Scientist: The target is an IrrE N-terminal-like domain-containing protein from Cytophagales.

Target sequence: MSTNSLSFAFRQRCESIATEQRYLLKKLAFDPLPAIDLANILGAHLQSTEQIGIDVDALNELMGAQNWSAMLFGANPPMIIYRPDHSLARLESDLMHELAHILLKHPYGRYDPATGKISKNSQHEHEADYLGSCLQIPRRGMQWAAQLGLTIDQTALHFCASTQMVEWRSRMTGIRLL

Starting minibinder: NESEKEPIKIIIAILFLLMKKAEEKGDKEEYDKYEKKAEELREELDDDEDDEIIDIYNHLEKYL

Predicted structure:
Amino acid sequence: MSTNSLSFAFRQRCESIATEQRYLLKKLAFDPLPAIDLANILGAHLQSTEQIGIDVDALNELMGAQNWSAMLFGANPPMIIYRPDHSLARLESDLMHELAHILLKHPYGRYDPATGKISKNSQHEHEADYLGSCLQIPRRGMQWAAQLGLTIDQTALHFCASTQMVEWRSRMTGIRLL
Amino acid sequence: NESEKEPIKIIIAILFLLMKKAEEKGDKEEYDKYEKKAEELREELDDDEDDEIIDIYNHLEKYL
Repeated sequence: MSTNSLSFAFRQRCESIATEQRYLLKKLAFDPLPAIDLANILGAHLQSTEQIGIDVDALNELMGAQNWSAMLFGANPPMIIYRPDHSLARLESDLMHELAHILLKHPYGRYDPATGKISKNSQHEHEADYLGSCLQIPRRGMQWAAQLGLTIDQTALHFCASTQMVEWRSRMTGIRLL
Repeated sequence: NESEKEPIKIIIAILFLLMKKAEEKGDKEEYDKYEKKAEELREELDDDEDDEIIDIYNHLEKYL
């Protein structure tokens, strides 16, 4: 995956979207933003695989993959199904990715009866990855962490993110942490 | 609370898809498991909602 496919203007738009969503939730850039709070204002229903009673293996077959943590379905209101067996930090980032699809108004995955699987648009996935990262740790949140002298580990803990996500945000924003 | 019923109907339709896949594989245990879950969820809905569930199932590409 390469962020070089995303224009500067798109990346600025993502930061603006993240700021707007935080404003609606009375959150500042340095506040952690739980994905469930964002889901609630977007009207999305979150349910675990255990709550709906569908085995992860059956969903793996439908997705054609085993590395997912959350799936967005085209309900009205939208529904996100998540698996409870991954780390909280991974789940937060995967939820933010699915919520980003909603915010960017991406069409849902397309079930194909001939293959029995859902297909995905790679450009939309890259866009959702980037916006999801901004929702979790906006640029001004990285600036705040740097100004306080926080380490990568401390920043990850504060924003409920993985250290890999913080490192990626550091590279994408050019804001270095200890 | 009509907006909260559509996710349940979509889950039931997905269970129907998984039942069809289990039948194609000859996996009776998997089929029976999802049938039982679909019946449990169906009890949360009114009697007149079967037509919508069937319509969702027949047009899953709109929801998945």

Colleague: Every structure and outcome here comes from computation, with nothing measured in a lab.

Scientist: What happens with isoleucine in place of the binder's C-terminal Leu64?

Colleague: It ranks about the same, so the start remains our reference, the best design so far. Neither version has a reliable placement on the target, leaving no contacts to interpret.

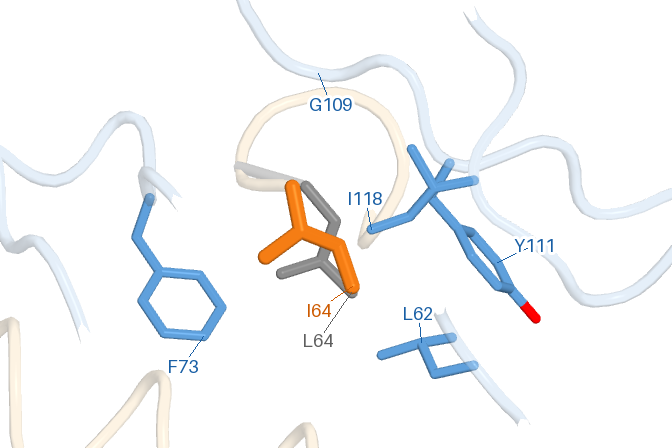
Isoleucine in place of Leu64 near target Phe73 and Tyr111, with the old side chain gray, the new one orange and target residues blue. Only one of the repeated predictions is pictured each time, with dashes for its possible hydrogen bonds; the text counts only contacts that most of the models share.

Scientist: How about threonine in place of Pro7 and leucine in place of Ile11, in the binder's first helix?

Colleague: That pair ranks worse and is dropped. The binding mode stays uncertain, so contacts offer no explanation.

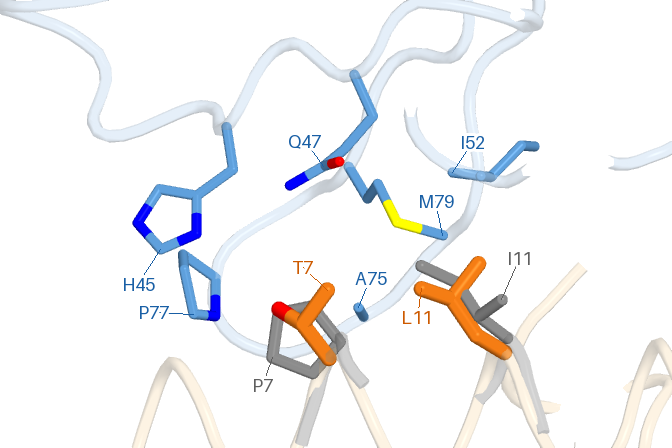
Threonine in place of Pro7 and leucine in place of Ile11, with target His45, Ile52 and Met79.

Scientist: Next come leucine in place of Lys21, glutamate in place of Lys33, leucine in place of Lys37 and phenylalanine in place of Tyr63.

Colleague: The calculation disfavors the set. It removes positive charge from both binder helices, but without a trustworthy pose I can't say whether that matters. The reference stands.

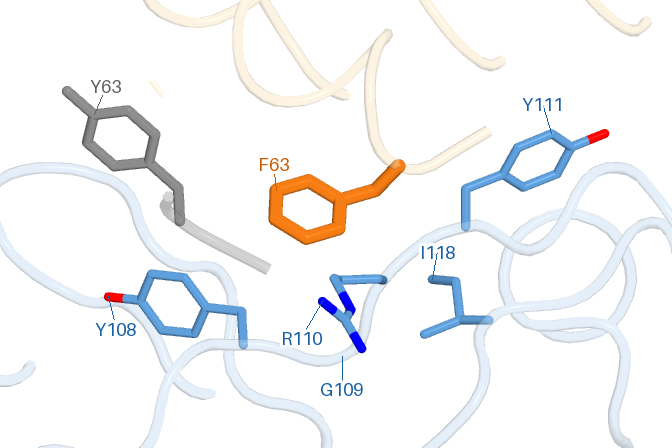
Phenylalanine in place of Tyr63 near target Tyr108 and Tyr111, with the old binder overlaid on the new pose.

Scientist: And alanine in place of Ser3, isoleucine in place of Leu18, arginine in place of Lys37 and isoleucine in place of Leu64?

Colleague: A predicted gain, and all four enter the reference. A credible pose now appears. Ile18, in the first helix, rests against target Ile54 and Ala58, and Ile64 against target Phe73 and Tyr111. From the second helix, Arg37 hydrogen-bonds to the target backbone at Gln51 and Ile52, while Ala3 only grazes target Pro77. Ile64 made no difference alone, and no single substitution can take the credit.

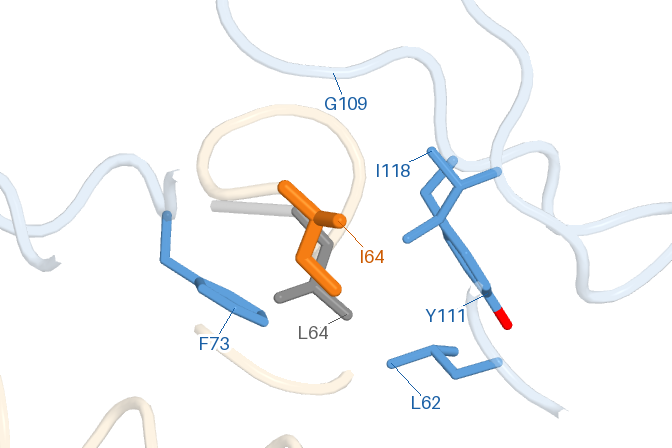
Isoleucine in place of Leu64, with target Phe73, Tyr111 and Ile118.

Scientist: What does threonine in place of Ile14 do?

Colleague: It ranks far worse and is set aside. Ile14, midway along the first helix, lies against target Phe73, and with threonine the pose becomes unreliable. A smaller, polar side chain probably covers that aromatic ring poorly.

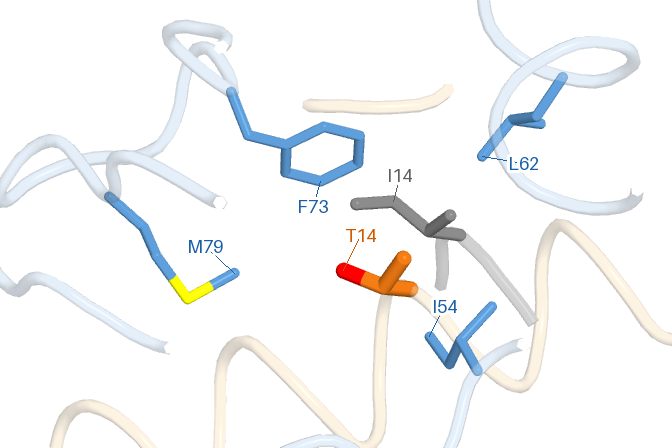
Threonine in place of Ile14, with target Ile54, Phe73 and Met79.

Scientist: Take tyrosine in place of Ile11.

Colleague: A predicted loss, so isoleucine stays. Tyrosine keeps its contacts with target Ile52 and Met79, reaches Gln47 and Ile81, and hydrogen-bonds to His45. Binder Pro7 also settles against Met79. These additions don't explain the loss, but they show that more contacts need not make a better design.

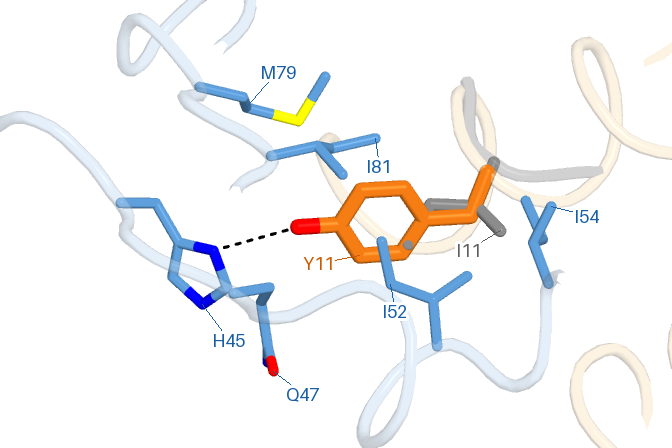
Tyrosine in place of Ile11, with target His45, Ile52, Met79 and Ile81.

Scientist: What about leucine in place of Lys21 alone?

Colleague: The ranking holds steady, and the reference keeps lysine. Late in the first helix, Lys21 just brushes target Leu62 and Gly116, and leucine brushes only Leu62. Such a peripheral position may have little to gain from hydrophobicity.

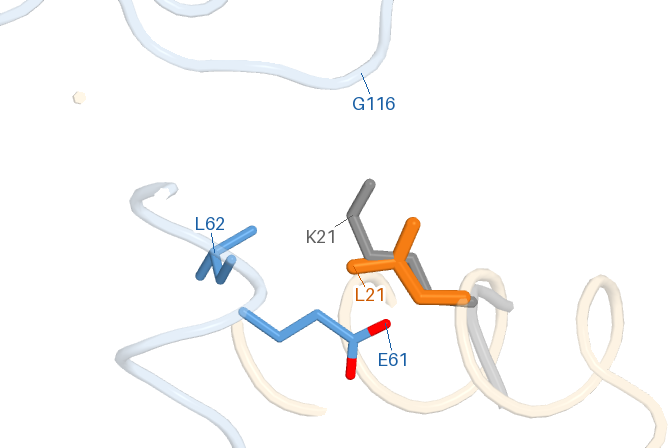
Leucine in place of Lys21, with target Leu62 and Gly116.

Scientist: And isoleucine in place of Pro7?

Colleague: The calculation favors it, and it joins the reference. Proline makes only glancing contact with target His45, Ala75 and Met79, whereas isoleucine sits firmly against His45, Pro77 and Met79. Its longer reach probably fills that space better, and restoring a backbone amide hydrogen may steady the helix.

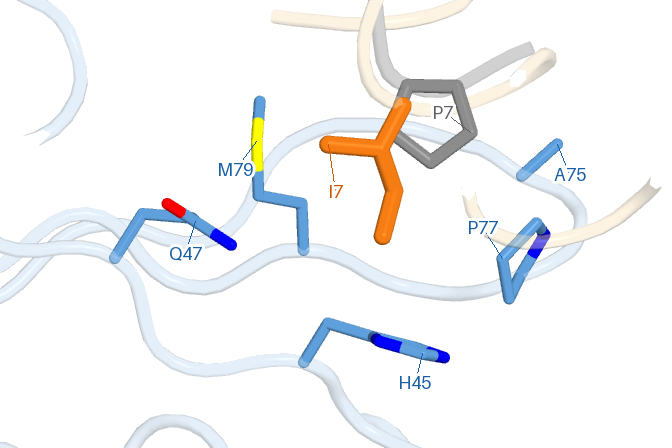
Isoleucine in place of Pro7, with target His45, Pro77 and Met79.

Scientist: How does asparagine in place of Ala3 fare?

Colleague: No real change, so alanine remains. Near the binder's N-terminus, Ala3 now leans on target Pro77, while asparagine only skims His45. Other contacts reshuffle: binder Lys21 gains a hydrogen bond to target Tyr111, for instance, and binder Arg37 loses its bond to Gln51. The trades may cancel out.

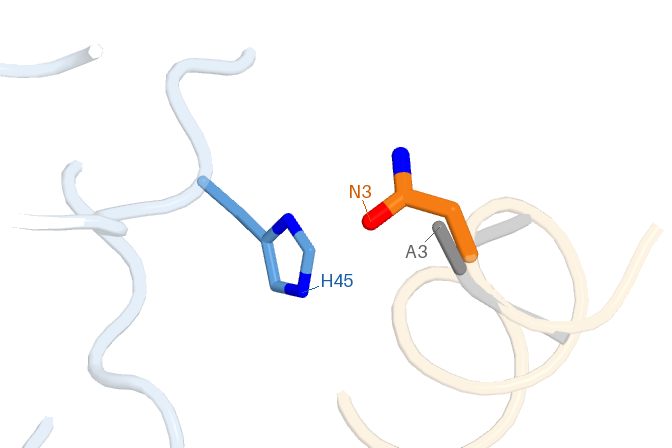
Asparagine in place of Ala3 near target His45, with the old binder overlaid on the new pose.

Scientist: Suppose we put arginine in place of Ile11.

Colleague: That is a large predicted loss, and it is discarded. Isoleucine's contact with target Ile52 and Met79 gives way to an uncertain pose. Burying a charge there is probably costly, and since tyrosine also falls short, the site seems to suit a compact hydrocarbon side chain.

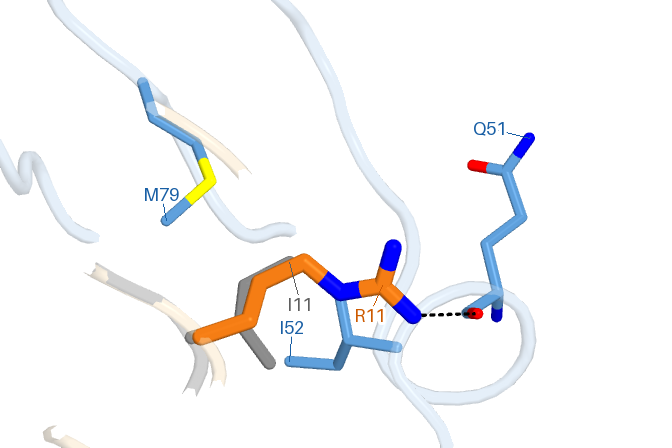
Arginine in place of Ile11, with target Ile52 and Met79.

Scientist: This round has isoleucine in place of Leu17, arginine in place of Lys21, phenylalanine in place of Arg37 and threonine in place of Ile64.

Colleague: Together they rank far worse, with no dependable pose, and none is kept. In the reference, Leu17 in the first helix covers target Leu62 and Tyr111, and Ile64 nestles among target Phe73, Tyr111 and Ile118. Reshaping one and making the other polar could loosen that cluster. Phenylalanine also cannot make Arg37's hydrogen bonds, so the cause is ambiguous.

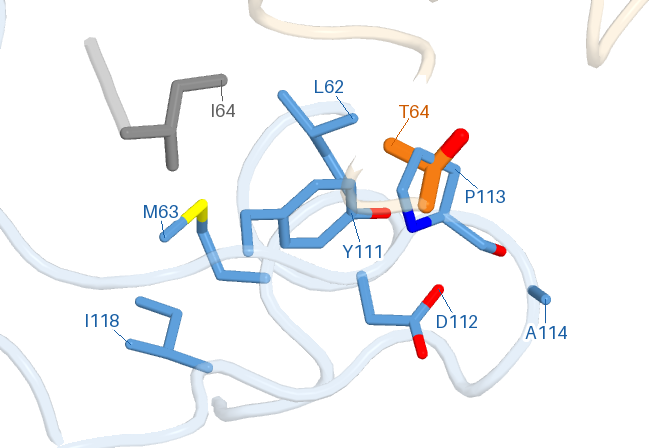
Threonine in place of Ile64, overlaid on the earlier pose near target Tyr111 and Ile118.

Scientist: What of glutamate in place of Leu15 with phenylalanine in place of Leu17?

Colleague: The pair is strongly disfavored and dropped, and the binder's placement is again unclear. Glutamate puts a charge where Leu15 meets target Ile54, while phenylalanine may crowd target Leu62 and Tyr111. Either could be responsible.

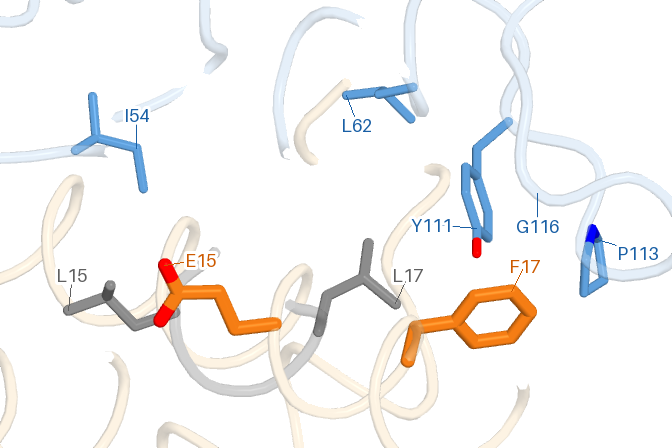
Glutamate in place of Leu15 and phenylalanine in place of Leu17, with target Ile54, Leu62 and Tyr111.

Scientist: And arginine in place of Leu17 with tyrosine in place of Arg37?

Colleague: A large predicted loss, leaving the reference unchanged. No convincing pose survives. Arginine brings charge to Leu17's hydrophobic site, and tyrosine is a poor mimic of the group that bonds to the backbone of target Gln51 and Ile52. Their effects can't be separated.

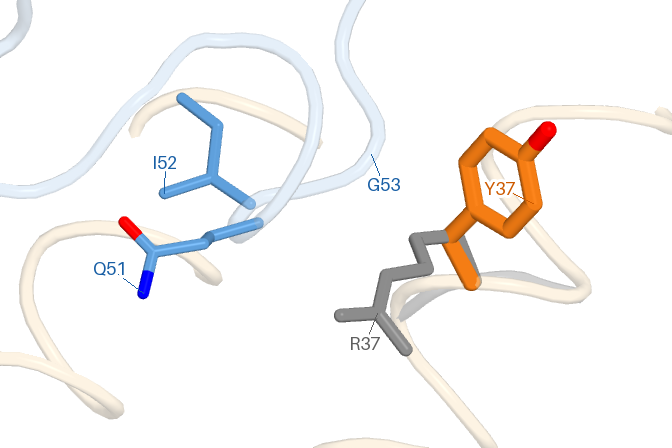
Tyrosine in place of Arg37, overlaid on the earlier pose near target Gln51 and Ile52.

Scientist: Consider isoleucine in place of Leu15.

Colleague: It ranks better and is carried forward. Both side chains lie against target Ile54 from the first helix, so the contacts don't explain the gain. The different branching may simply fit more snugly.

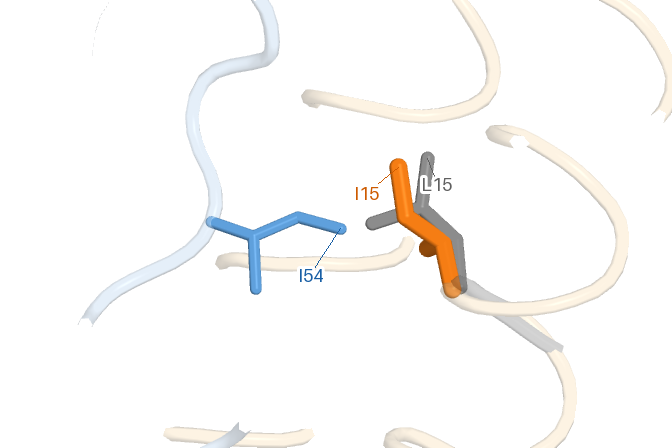
Isoleucine in place of Leu15, with target Ile54.

Scientist: How about asparagine in place of Tyr34 and aspartate in place of the binder's Glu61?

Colleague: The calculation strongly disfavors them, so both are left out. Tyr34, in the second helix, covers target Ile54 and hydrogen-bonds to both backbone and side chain of Asp55. The shorter asparagine loses those bonds and scarcely reaches Ile54. In the binder's tail, Asp61 gives up glutamate's faint contacts. The pose shifts, and binder Leu17 leaves target Tyr111. I suspect the missing tyrosine, though this round doesn't isolate it.

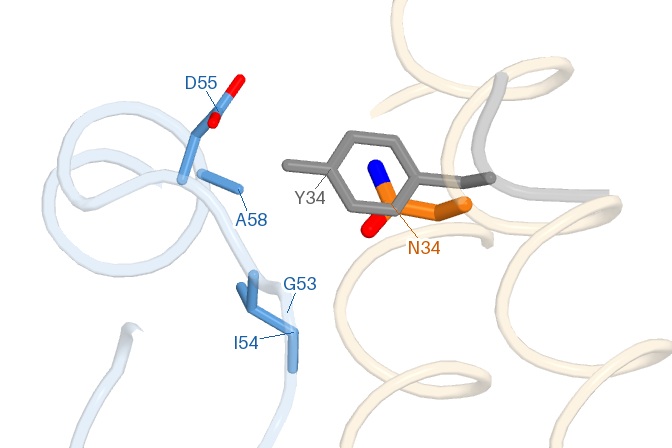
Asparagine in place of Tyr34, with target Ile54, Asp55 and Ala58.

Scientist: What about arginine in place of Ile14 and arginine in place of Lys62?

Colleague: They rank far worse, the pose becomes doubtful, and the reference stays. Binder Lys62, in the tail, only grazes target Ala75 and Tyr108, while Ile14 sits on target Phe73. Given the threonine result, losing hydrophobic contact at position 14 is the likelier cause.

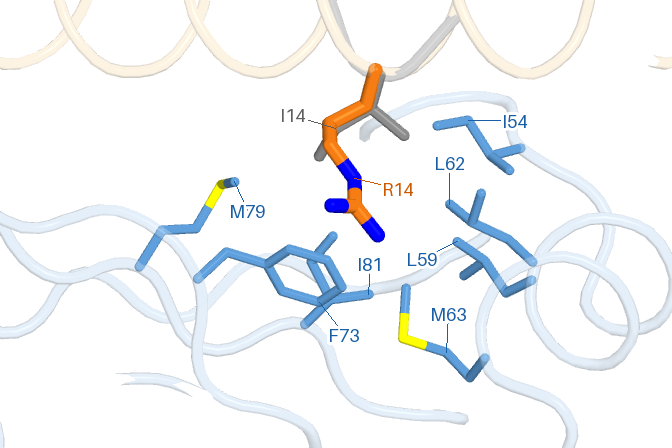
Arginine in place of Ile14, overlaid on the earlier pose near target Phe73 and Met79.

Scientist: And threonine in place of Ile10 with glycine in place of Asp46?

Colleague: A predicted gain, and both enter the reference. In the first helix, Thr10 keeps isoleucine's contact with target Met79 and adds Phe73. Binder Ile14 takes over from Ile18 against target Ile54, and Lys21 bonds to the backbone of target Gly116. Position 46, in a binder loop, has no lasting target contact either way. A smaller residue 10 may let the helix reseat, or glycine may relax the loop.

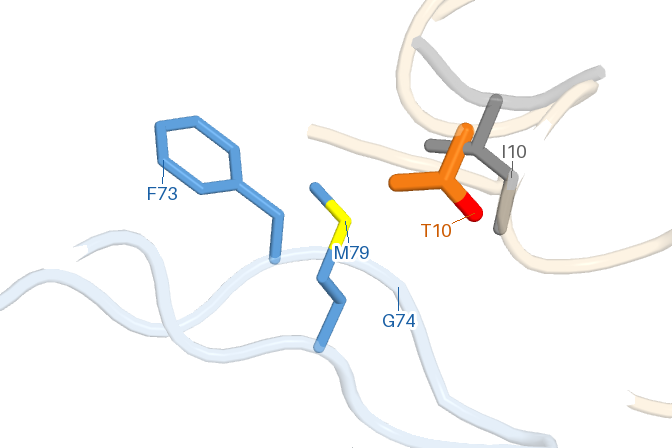
Threonine in place of Ile10, with target Phe73 and Met79.

Scientist: Which design comes out best overall?

Colleague: That one, which ranks far better than the start and has a confidently predicted interface: NEAEKEIIKTIIAIIFLIMKKAEEKGDKEEYDKYEKRAEELREELGDDEDDEIIDIYNHLEKYI

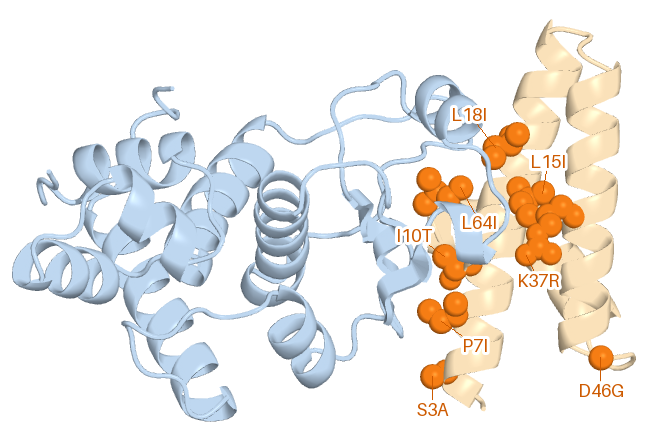
The final complex, with the target pale blue, the binder pale orange and side chains that differ from the start as orange spheres.

Scientist: So what does this target want from a binder?

Colleague: The predictions favor a helix with a mostly aliphatic face. That means isoleucine at binder position 7 against target His45, Pro77 and Met79, at 11 against Ile52 and Met79, at 14 against Ile54 and Phe73, and at 15 against Ile54. Leu17 and Ile18 extend this face over target Leu62, and the small Thr10 fits beside Phe73.

The other supports come mostly from combined substitutions or modelled contacts, so they are less certain. Binder Tyr34 supplies a ring for target Ile54 and hydrogen bonds for Asp55, and Arg37 bonds to the backbone of target Ile52. Binder Lys25 and Lys33 form salt bridges with target Glu61 and Asp55, respectively. The tail pairs with the target's backbone and sets Ile64 among target Phe73, Tyr111 and Ile118.

Binder positions 3 and 21 tolerate the single substitutions tried. The predictions disfavor charge or an aromatic ring at 11, polar side chains at 14, and the combinations that replace Leu17, Tyr34 or Arg37.